# Changes to a nanobody against ribosome hibernation promoting factor

The target is ribosome hibernation promoting factor from Planctomycetota.

Target sequence: MRVQITAKHVDMTDEIRDYAEERGEKLGRFYDRITAVDVVLTRDGNDYGAEMICHGTRGQKLMAKLSHEDLFAAIDLVTDKMERQVTKLKEKVRGHHARETPKLSAGVELPSPDQEQYGEDWL

Starting nanobody, numbered sequentially rather than by an antibody scheme: QVQLVESGGGLVQPGGSLRLSCAASGSTSGIVQWGWYRQAPGEQRESVASMLTYGRINYADSVKGRFTISRDNAKNTVALQMNSLKPEDTAVYYCHAALEIGDRVKDYWGQGTQVTVSS

Folding the sequences together gives this model.
């Protein structure tokens, strides 16, 4: 699995690169069908943006992004957001029956896998 | 906006226990992380425990096995059970929440509660 870190208007130190790489590699241990992780770090005023793109073995692509005033926190939180999407994908694949994706809602189309912001139980 | 209110701090002997509690009010639906931090006099604020949206929990090495973070989503509360307390745990403890609004995550903090471990 390959992890690539890109910085835009962020001073990329070894500490930042190592931190982001560790988080990206953690995703590969979380789901073995991930082949590559791209992490894009940006700066906009007082905030840092973190975007994470995971590439699957069959060409799947998952994207998560957010911003935070602390760059390391942004990396942690975007990783958590991605893990949530990966978990949802894993559950769909594990229990997949072609005709029952939304199981209780007959005739419902599959929701888009991208950018879903489901709060677990706190909503 | 989210408001956080801590309770449960106090004075305790070494080896004792305390349970901190933090109640969140306001617009709590976007909380993506709960945490407890502490700050001793003359030191920087440090993370003690954190809990992410799907329940992943992290602890500082200095408190592993002694402290436990837990939450009650129905009551919008988070707690820190502190066992086997040591003088080194003396600090002001702060409740923390990270709230996602759109793509932006903002941090919210409680007022802090003093924990003193003294023989």
């Amino acid at each position: 699995m390959r992890v690539q870190i890109t910085a835009k208007h962020v001073d990329m130190t070894d500490e930042i690169r190592d931190y982001a790489e560790e988080r990206g590699e953690k995703l590969g241990r979380f789901y073995d069908r991930i082949t590559a992780v791209d992490v894009v770090l940006t700066r906009d005023g007082n905030d840092y943006g973190a975007e994470m793109i995971c590439h699957g073995t069959r060409g799947q692509k998952l994207m998560a992004k957010l911003s935070h005033e602390d760059l390391f926190a942004a990396i942690d939180l975007v990783t958590d957001k991605m893990e949530r999407q990966v978990t949802k994908l894993k559950e769909k694949v594990r229990g997949h029956h072609a005709r029952e994706t939304p199981k209780l809602s007959a005739g419902v189309e599959l929701p888009s896998p991208d950018q879903e912001q489901y709060g677990e139980d706190w909503l | 906006q989210v408001q956080l209110v801590e309770s449960g701090g106090g004075l305790v002997q070494p080896g004792g226990s305390l349970r901190l509690s933090c109640a969140a009010s306001g617009s709590t639906s976007g909380i993506v992380q709960w945490g407890w931090y502490r700050q001793a006099p003359g030191e920087q604020r440090e993370s003690v425990a954190s809990m992410l949206t799907y329940g992943r929990i992290n602890y500082a090495d200095s408190v592993k096995g002694r402290f436990t973070i837990s939450r009650d989503n129905a009551k919008n509360t988070v707690a820190l059970q502190m066992n086997s307390l040591k003088p080194e745990d003396t600090a002001v403890y702060y409740c923390h929440a990270a709230l996602e609004i759109g793509d932006r995550v903002k941090d919210y903090w409680g007022q802090g509660t003093q924990v003193t471990v003294s023989s």

All complexes here are computed models, and every binding outcome is a prediction, not a measurement.

## Step 1: Asp107 to Leu

The binder carrying Asp107 to Leu underperforms the starting design, the first incumbent, in predicted binding. Asp107, in CDR3, hydrogen-bonds to target His68 and rests against it. Leucine cannot form that side-chain bond, which may explain why the variant has no reliable pose. Asp107 stays.

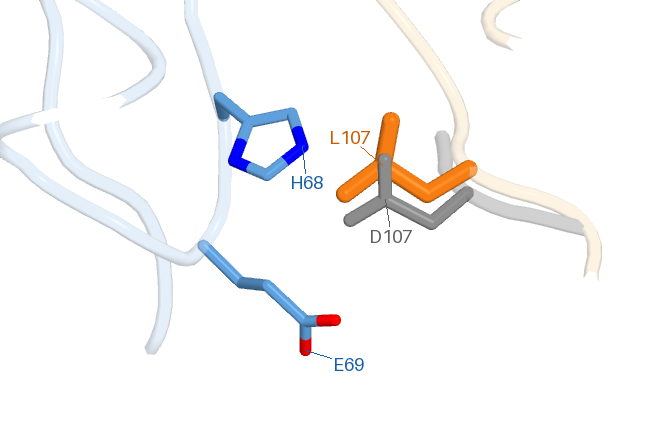
Asp107 to Leu, overlaid on the earlier pose, with the old side chain gray, the new one orange, and target His68 and Glu69 blue. In every panel, a dashed line is a polar contact in that particular model; the text goes by what most predictions agree on, which may be fewer bonds.

## Step 2: Asp103 to Glu

Asp103 to Glu, placed in the incumbent, seems favorable to modeled binding. This CDR3 residue keeps its backbone-to-backbone hydrogen bond with target Ser67 and now touches target Lys65, probably thanks to its extra methylene. The pose shifts, bringing binder Tyr54 against target Thr87 and binder Arg104 into a salt bridge with target Glu69. This variant becomes the incumbent.

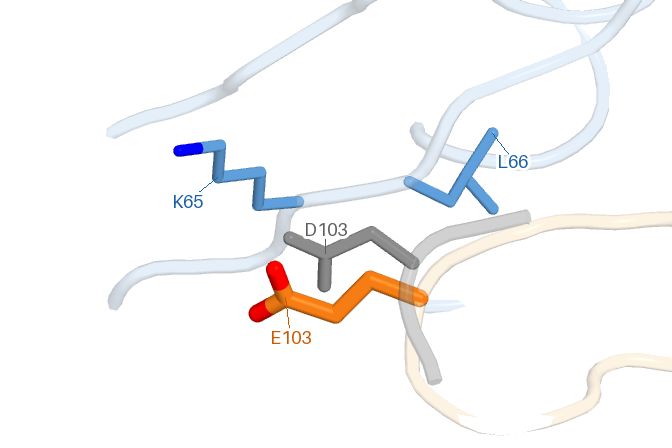
Asp103 to Glu near target Lys65 and Leu66, with the old binder overlaid on the new pose.

## Step 3: Arg56 to Ile

Computed against the incumbent, Arg56 to Ile is strongly negative for binding. Arg56, in CDR2, forms a salt bridge with target Glu83, despite lying near the positive target Lys26. The variant cannot be placed with confidence, perhaps because a branched hydrophobe suits this charged patch poorly. Arg56 stays.

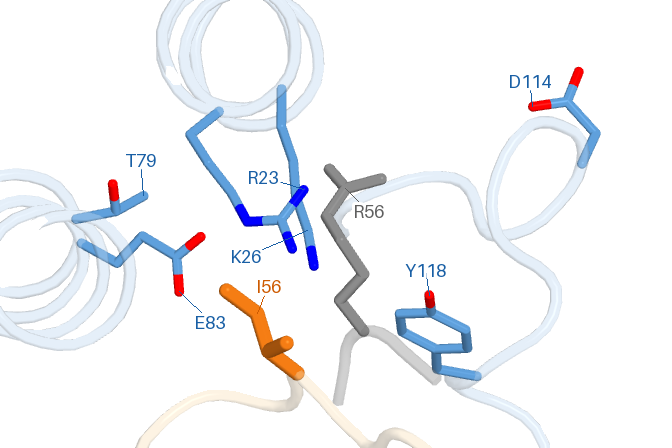
Arg56 to Ile, with target residues including Arg23, Lys26 and Glu83.

## Step 4: Tyr54 to Phe

After Tyr54 to Phe, the modeled interface is plausibly as stable as before. The CDR2 ring still meets target Arg84 but leaves target Thr87, and a shift brings binder Arg56 near the like-charged target Arg23. The hydroxyl appears to add little. The incumbent keeps Tyr54.

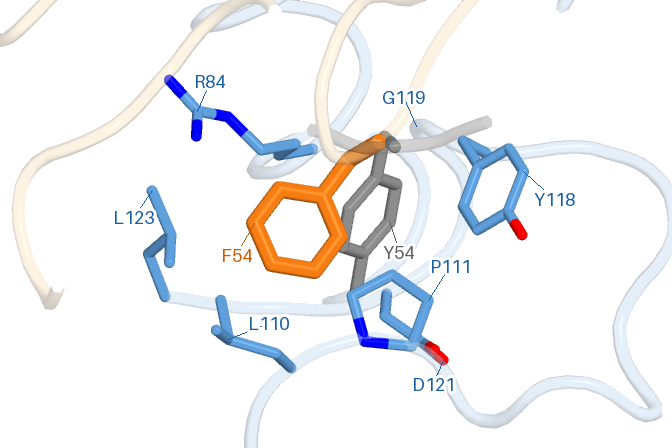
Tyr54 to Phe, with target residues including Arg84, Leu110 and Tyr118.

## Step 5: Thr53 to Ser, Gly55 to Leu, Asp107 to Ile

With Thr53 to Ser, Gly55 to Leu and Asp107 to Ile, the binder is predicted to underperform the incumbent. Beforehand, binder Thr53 touches target Arg84, binder Gly55 has no consistent partner, and binder Asp107 bonds to target His68. No dependable pose emerges afterward. Losing the aspartate may matter again, but the changes cannot be separated. All are dropped.

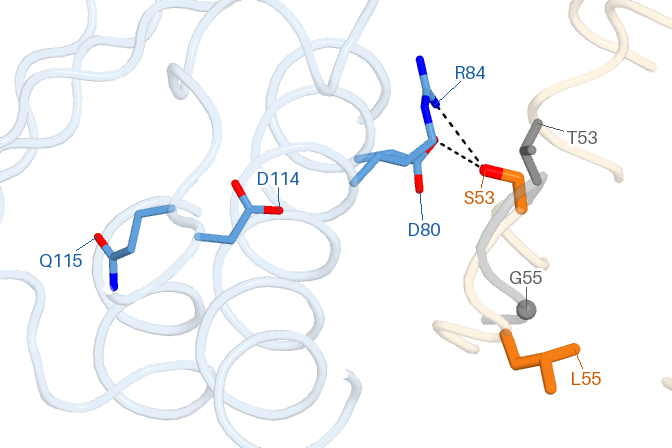
Thr53 to Ser and Gly55 to Leu, with target residues including Asp80 and Arg84.

## Step 6: Glu100 to Met

In the incumbent, Glu100 to Met appears highly unfavorable to predicted binding. Glu100, in CDR3, forms a salt bridge with target Lys81. Methionine offers similar reach without charge, and the binder's placement becomes uncertain, suggesting that the charge pair is an anchor. Glu100 stays.

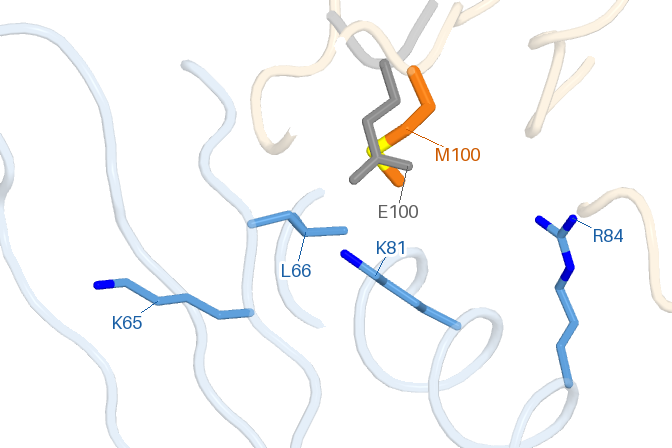
Glu100 to Met, with target residues including Leu66 and Lys81.

## Step 7: Leu52 to Asn, Glu100 to Trp, Asp107 to Leu

The computed outcome for Leu52 to Asn, Glu100 to Trp and Asp107 to Leu is strongly negative relative to the incumbent. The original residues contact target Asp80, Lys81 and His68, respectively, and the variant has no convincing pose. Two of these positions already show sensitivity to single changes, so the role of binder Leu52 is unresolved. None is kept.

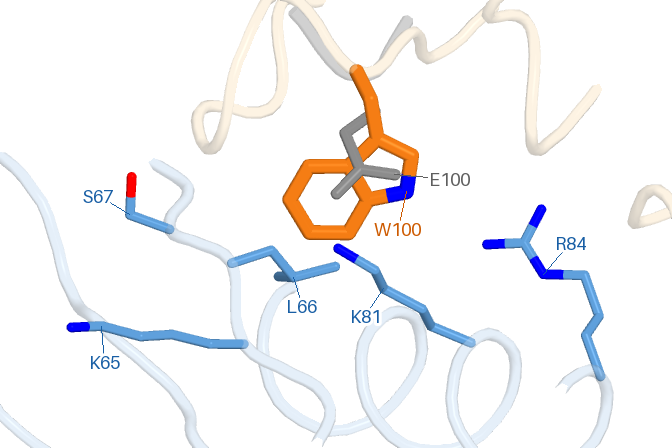
Glu100 to Trp, overlaid on the earlier pose, with target residues including Leu66 and Lys81.

## Step 8: Thr53 to Pro

After Thr53 to Pro, the predicted interface is plausibly far less stable than the incumbent's. Thr53, in CDR2, lies against target Arg84; with proline, the docking is unreliable. Proline restricts the backbone and removes its amide hydrogen, which may distort the loop. Thr53 stays.

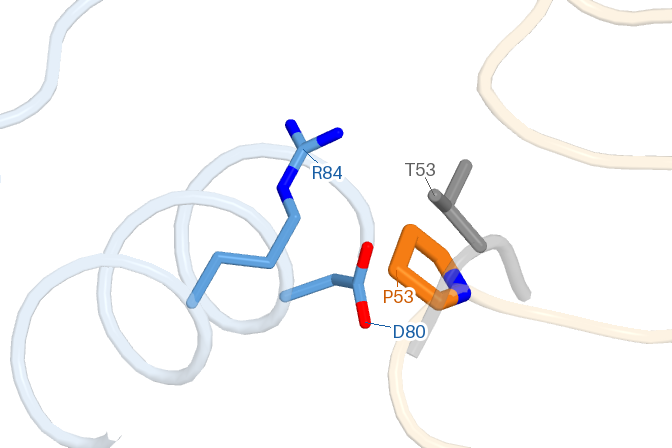
Thr53 to Pro, overlaid on the earlier pose, near target Asp80 and Arg84.

## Step 9: Tyr54 to Gly

The binder carrying Tyr54 to Gly far outperforms the incumbent in predicted binding. Ring contacts with target Arg84 and Thr87 give way to a hydrogen bond from the binder's backbone to target Asp80. Removing bulk may let CDR2 settle against the helix.

In the shifted pose, binder Val32 meets target Leu77. Binder Arg56 loses its bridge to target Glu83, while binder Arg104 loses its packing with target Asp47 and its bridge to target Glu69. Those contacts seem dispensable in this arrangement. Gly54 is carried forward.

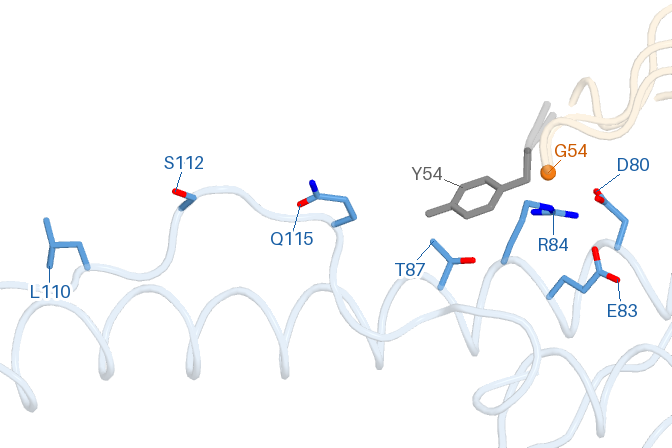
Tyr54 to Gly, with target residues including Asp80, Arg84 and Thr87.

## Step 10: Gly54 to Tyr, Glu103 to Asp, Asp107 to Ser

Together, Gly54 to Tyr, Glu103 to Asp and Asp107 to Ser seem highly unfavorable to the incumbent's modeled binding. They reverse both accepted changes, at positions touching target Asp80, Lys65 and Ser67, and replace the partner of target His68. No trustworthy pose remains, and each change could contribute. The incumbent stands.

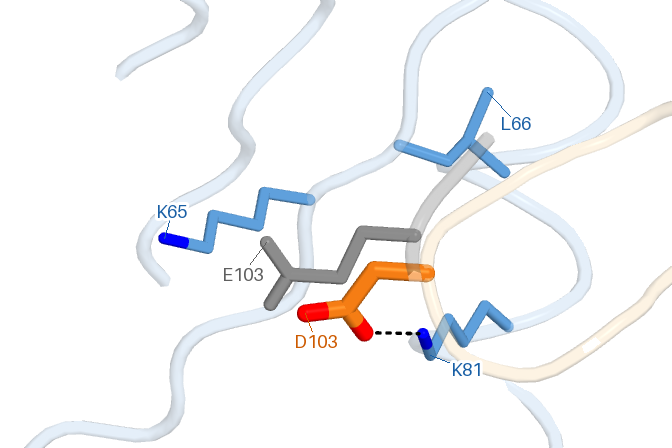
Glu103 to Asp near target Lys65, Leu66 and Lys81.

## Step 11: Gly54 to Ala, Val105 to Ala, Lys106 to Tyr

Computed against the incumbent, the combination of Gly54 to Ala, Val105 to Ala and Lys106 to Tyr is positive for binding. Binder Ala54 keeps the bond to target Asp80 and adds contact with target Glu83. In CDR3, Ala105 gives up valine's packing with target Leu66, His68 and Leu77 but retains backbone pairing with target Ser67. Neither residue at binder position 106 engages the target steadily.

As the pose shifts, binder Thr53 gains a backbone hydrogen bond to target Asp80. Target Ser67 gains another hydrogen bond with binder Glu103 and packing from binder Arg104. Smaller bulk at 105 might permit closer pairing, but no change can be credited alone. All three are kept.

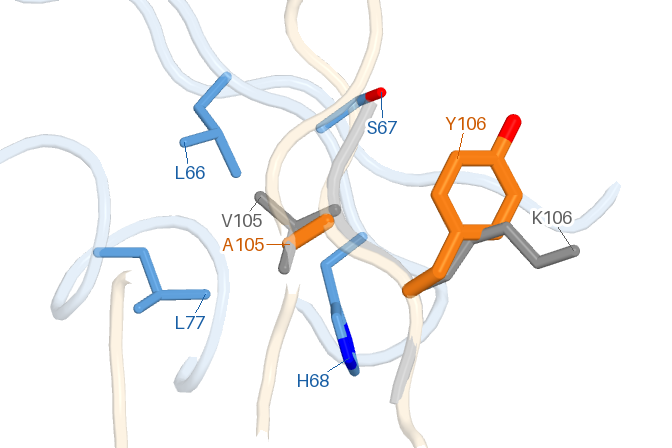
Val105 to Ala and Lys106 to Tyr near target Leu66, Ser67, His68 and Leu77.

## Step 12: Ile31 to Met, Glu103 to Gln, Ala105 to Asn

After Ile31 to Met, Glu103 to Gln and Ala105 to Asn, the modeled interface is plausibly much less stable. Ile31, in CDR1, has no lasting target contact, whereas binder Glu103 and Ala105 pair with the backbone of target Ser67. The variant's placement is uncertain, possibly because that pairing is disturbed, though the cause is not isolated. The incumbent stands.

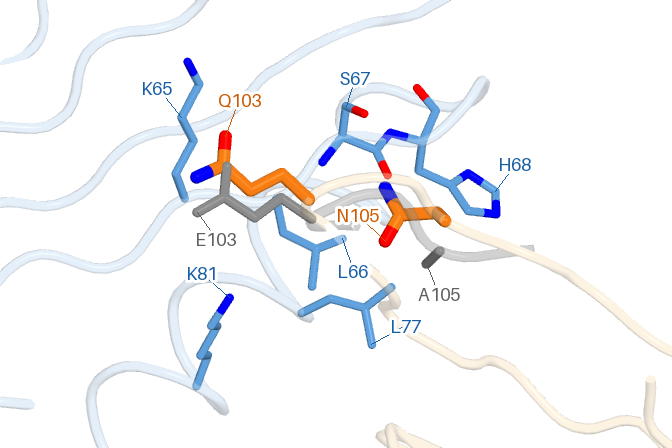
Glu103 to Gln and Ala105 to Asn, overlaid on the earlier pose, with target residues including Lys65 and Ser67.

## Step 13: Thr53 to Leu

The binder with Thr53 to Leu outperforms the incumbent in predicted binding. Leucine maintains contact with target Arg84, but the backbone bond to target Asp80 disappears, as does binder Val32's contact with target Leu77. Leucine may fit arginine's aliphatic stem better, although the contacts alone do not explain the gain. Leu53 is kept.

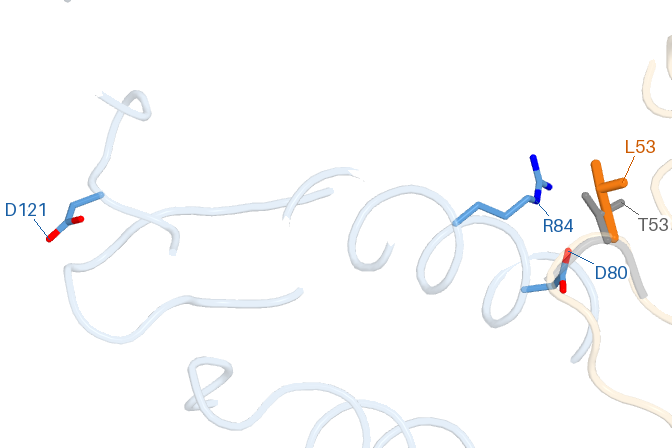
Thr53 to Leu near target Asp80, Arg84 and Asp121.

## Step 14: Leu52 to His, Arg56 to Trp, Asp107 to Tyr

Placed in the incumbent, Leu52 to His, Arg56 to Trp and Asp107 to Tyr appear very unfavorable to predicted binding. Rings replace binder residues that touch target Asp80, lie near target Arg23 and Lys26, and bond to target His68, respectively. Crowding or the lost hydrogen bond could explain the lack of a credible pose. All three are discarded.

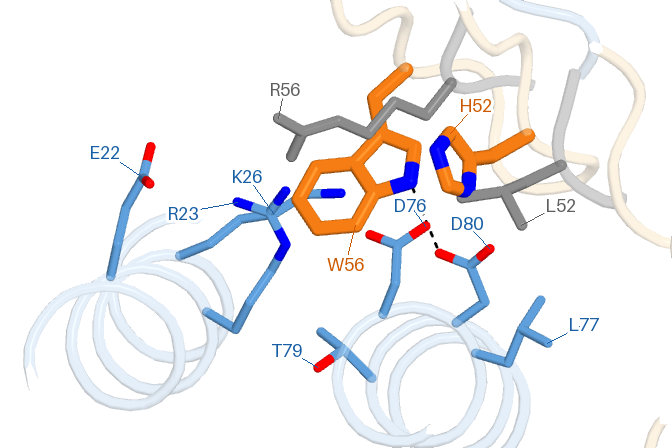
Arg56 to Trp and Leu52 to His, with target residues including Arg23, Lys26 and Asp80.

## Step 15: Gly30 to Asn

Computed against the incumbent, Gly30 to Asn is flat for binding. Neither residue at this CDR1 position makes a persistent target contact, which probably explains the tolerance. Gly30 stays.

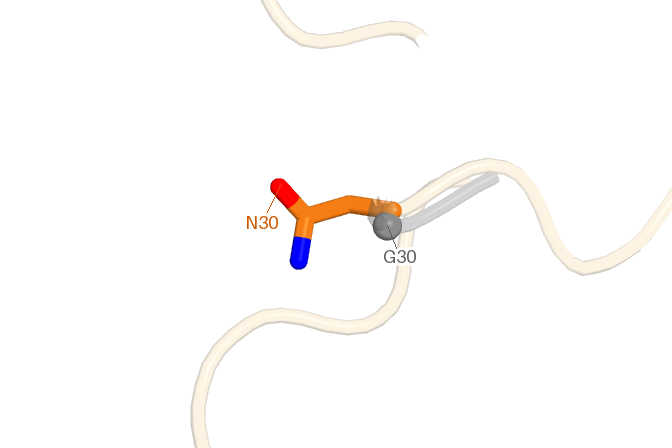
Gly30 to Asn, with no target residue close enough to draw.

## The final design and what the predictions favor

The best design comes from step 13 and carries Thr53 to Leu, Tyr54 to Ala, Asp103 to Glu, Val105 to Ala and Lys106 to Tyr. Its interface is confidently modeled, and its predicted binding is far better than the starting design's.

Final sequence: QVQLVESGGGLVQPGGSLRLSCAASGSTSGIVQWGWYRQAPGEQRESVASMLLAGRINYADSVKGRFTISRDNAKNTVALQMNSLKPEDTAVYYCHAALEIGERAYDYWGQGTQVTVSS

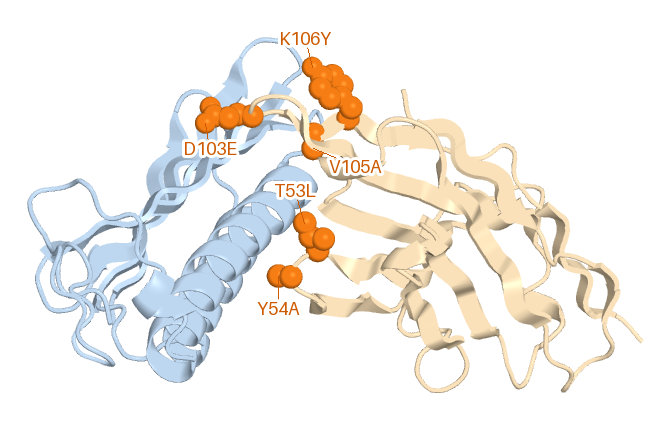
The final complex, with the target pale blue, the binder pale orange, and side chains differing from the start as orange spheres.

Along the target's strand, the predictions favor backbone pairing between target Ser67 and binder positions 103 and 105. Glutamate is preferred to aspartate at 103, and alanine suffices at 105 alongside its companion changes. They also favor acidic side chains at binder positions 100 and 107, facing target Lys81 and His68. Binder Arg104 adds a salt bridge to target Asp47, and binder Gln33 touches target Leu77, though neither is tested by substitution.

Against the helix, the predictions favor a small residue at binder position 54, whose backbone can reach target Asp80, and leucine at binder position 53 beside target Arg84. Binder Leu52 is worth retaining, though it is replaced only in combinations. So is binder Arg56, whose value is not explained by its like-charged neighbors in the final model. The changes to avoid in the binder are an aromatic ring at 54, proline at 53, and hydrophobic replacements for the charged residues at 56, 100 and 107.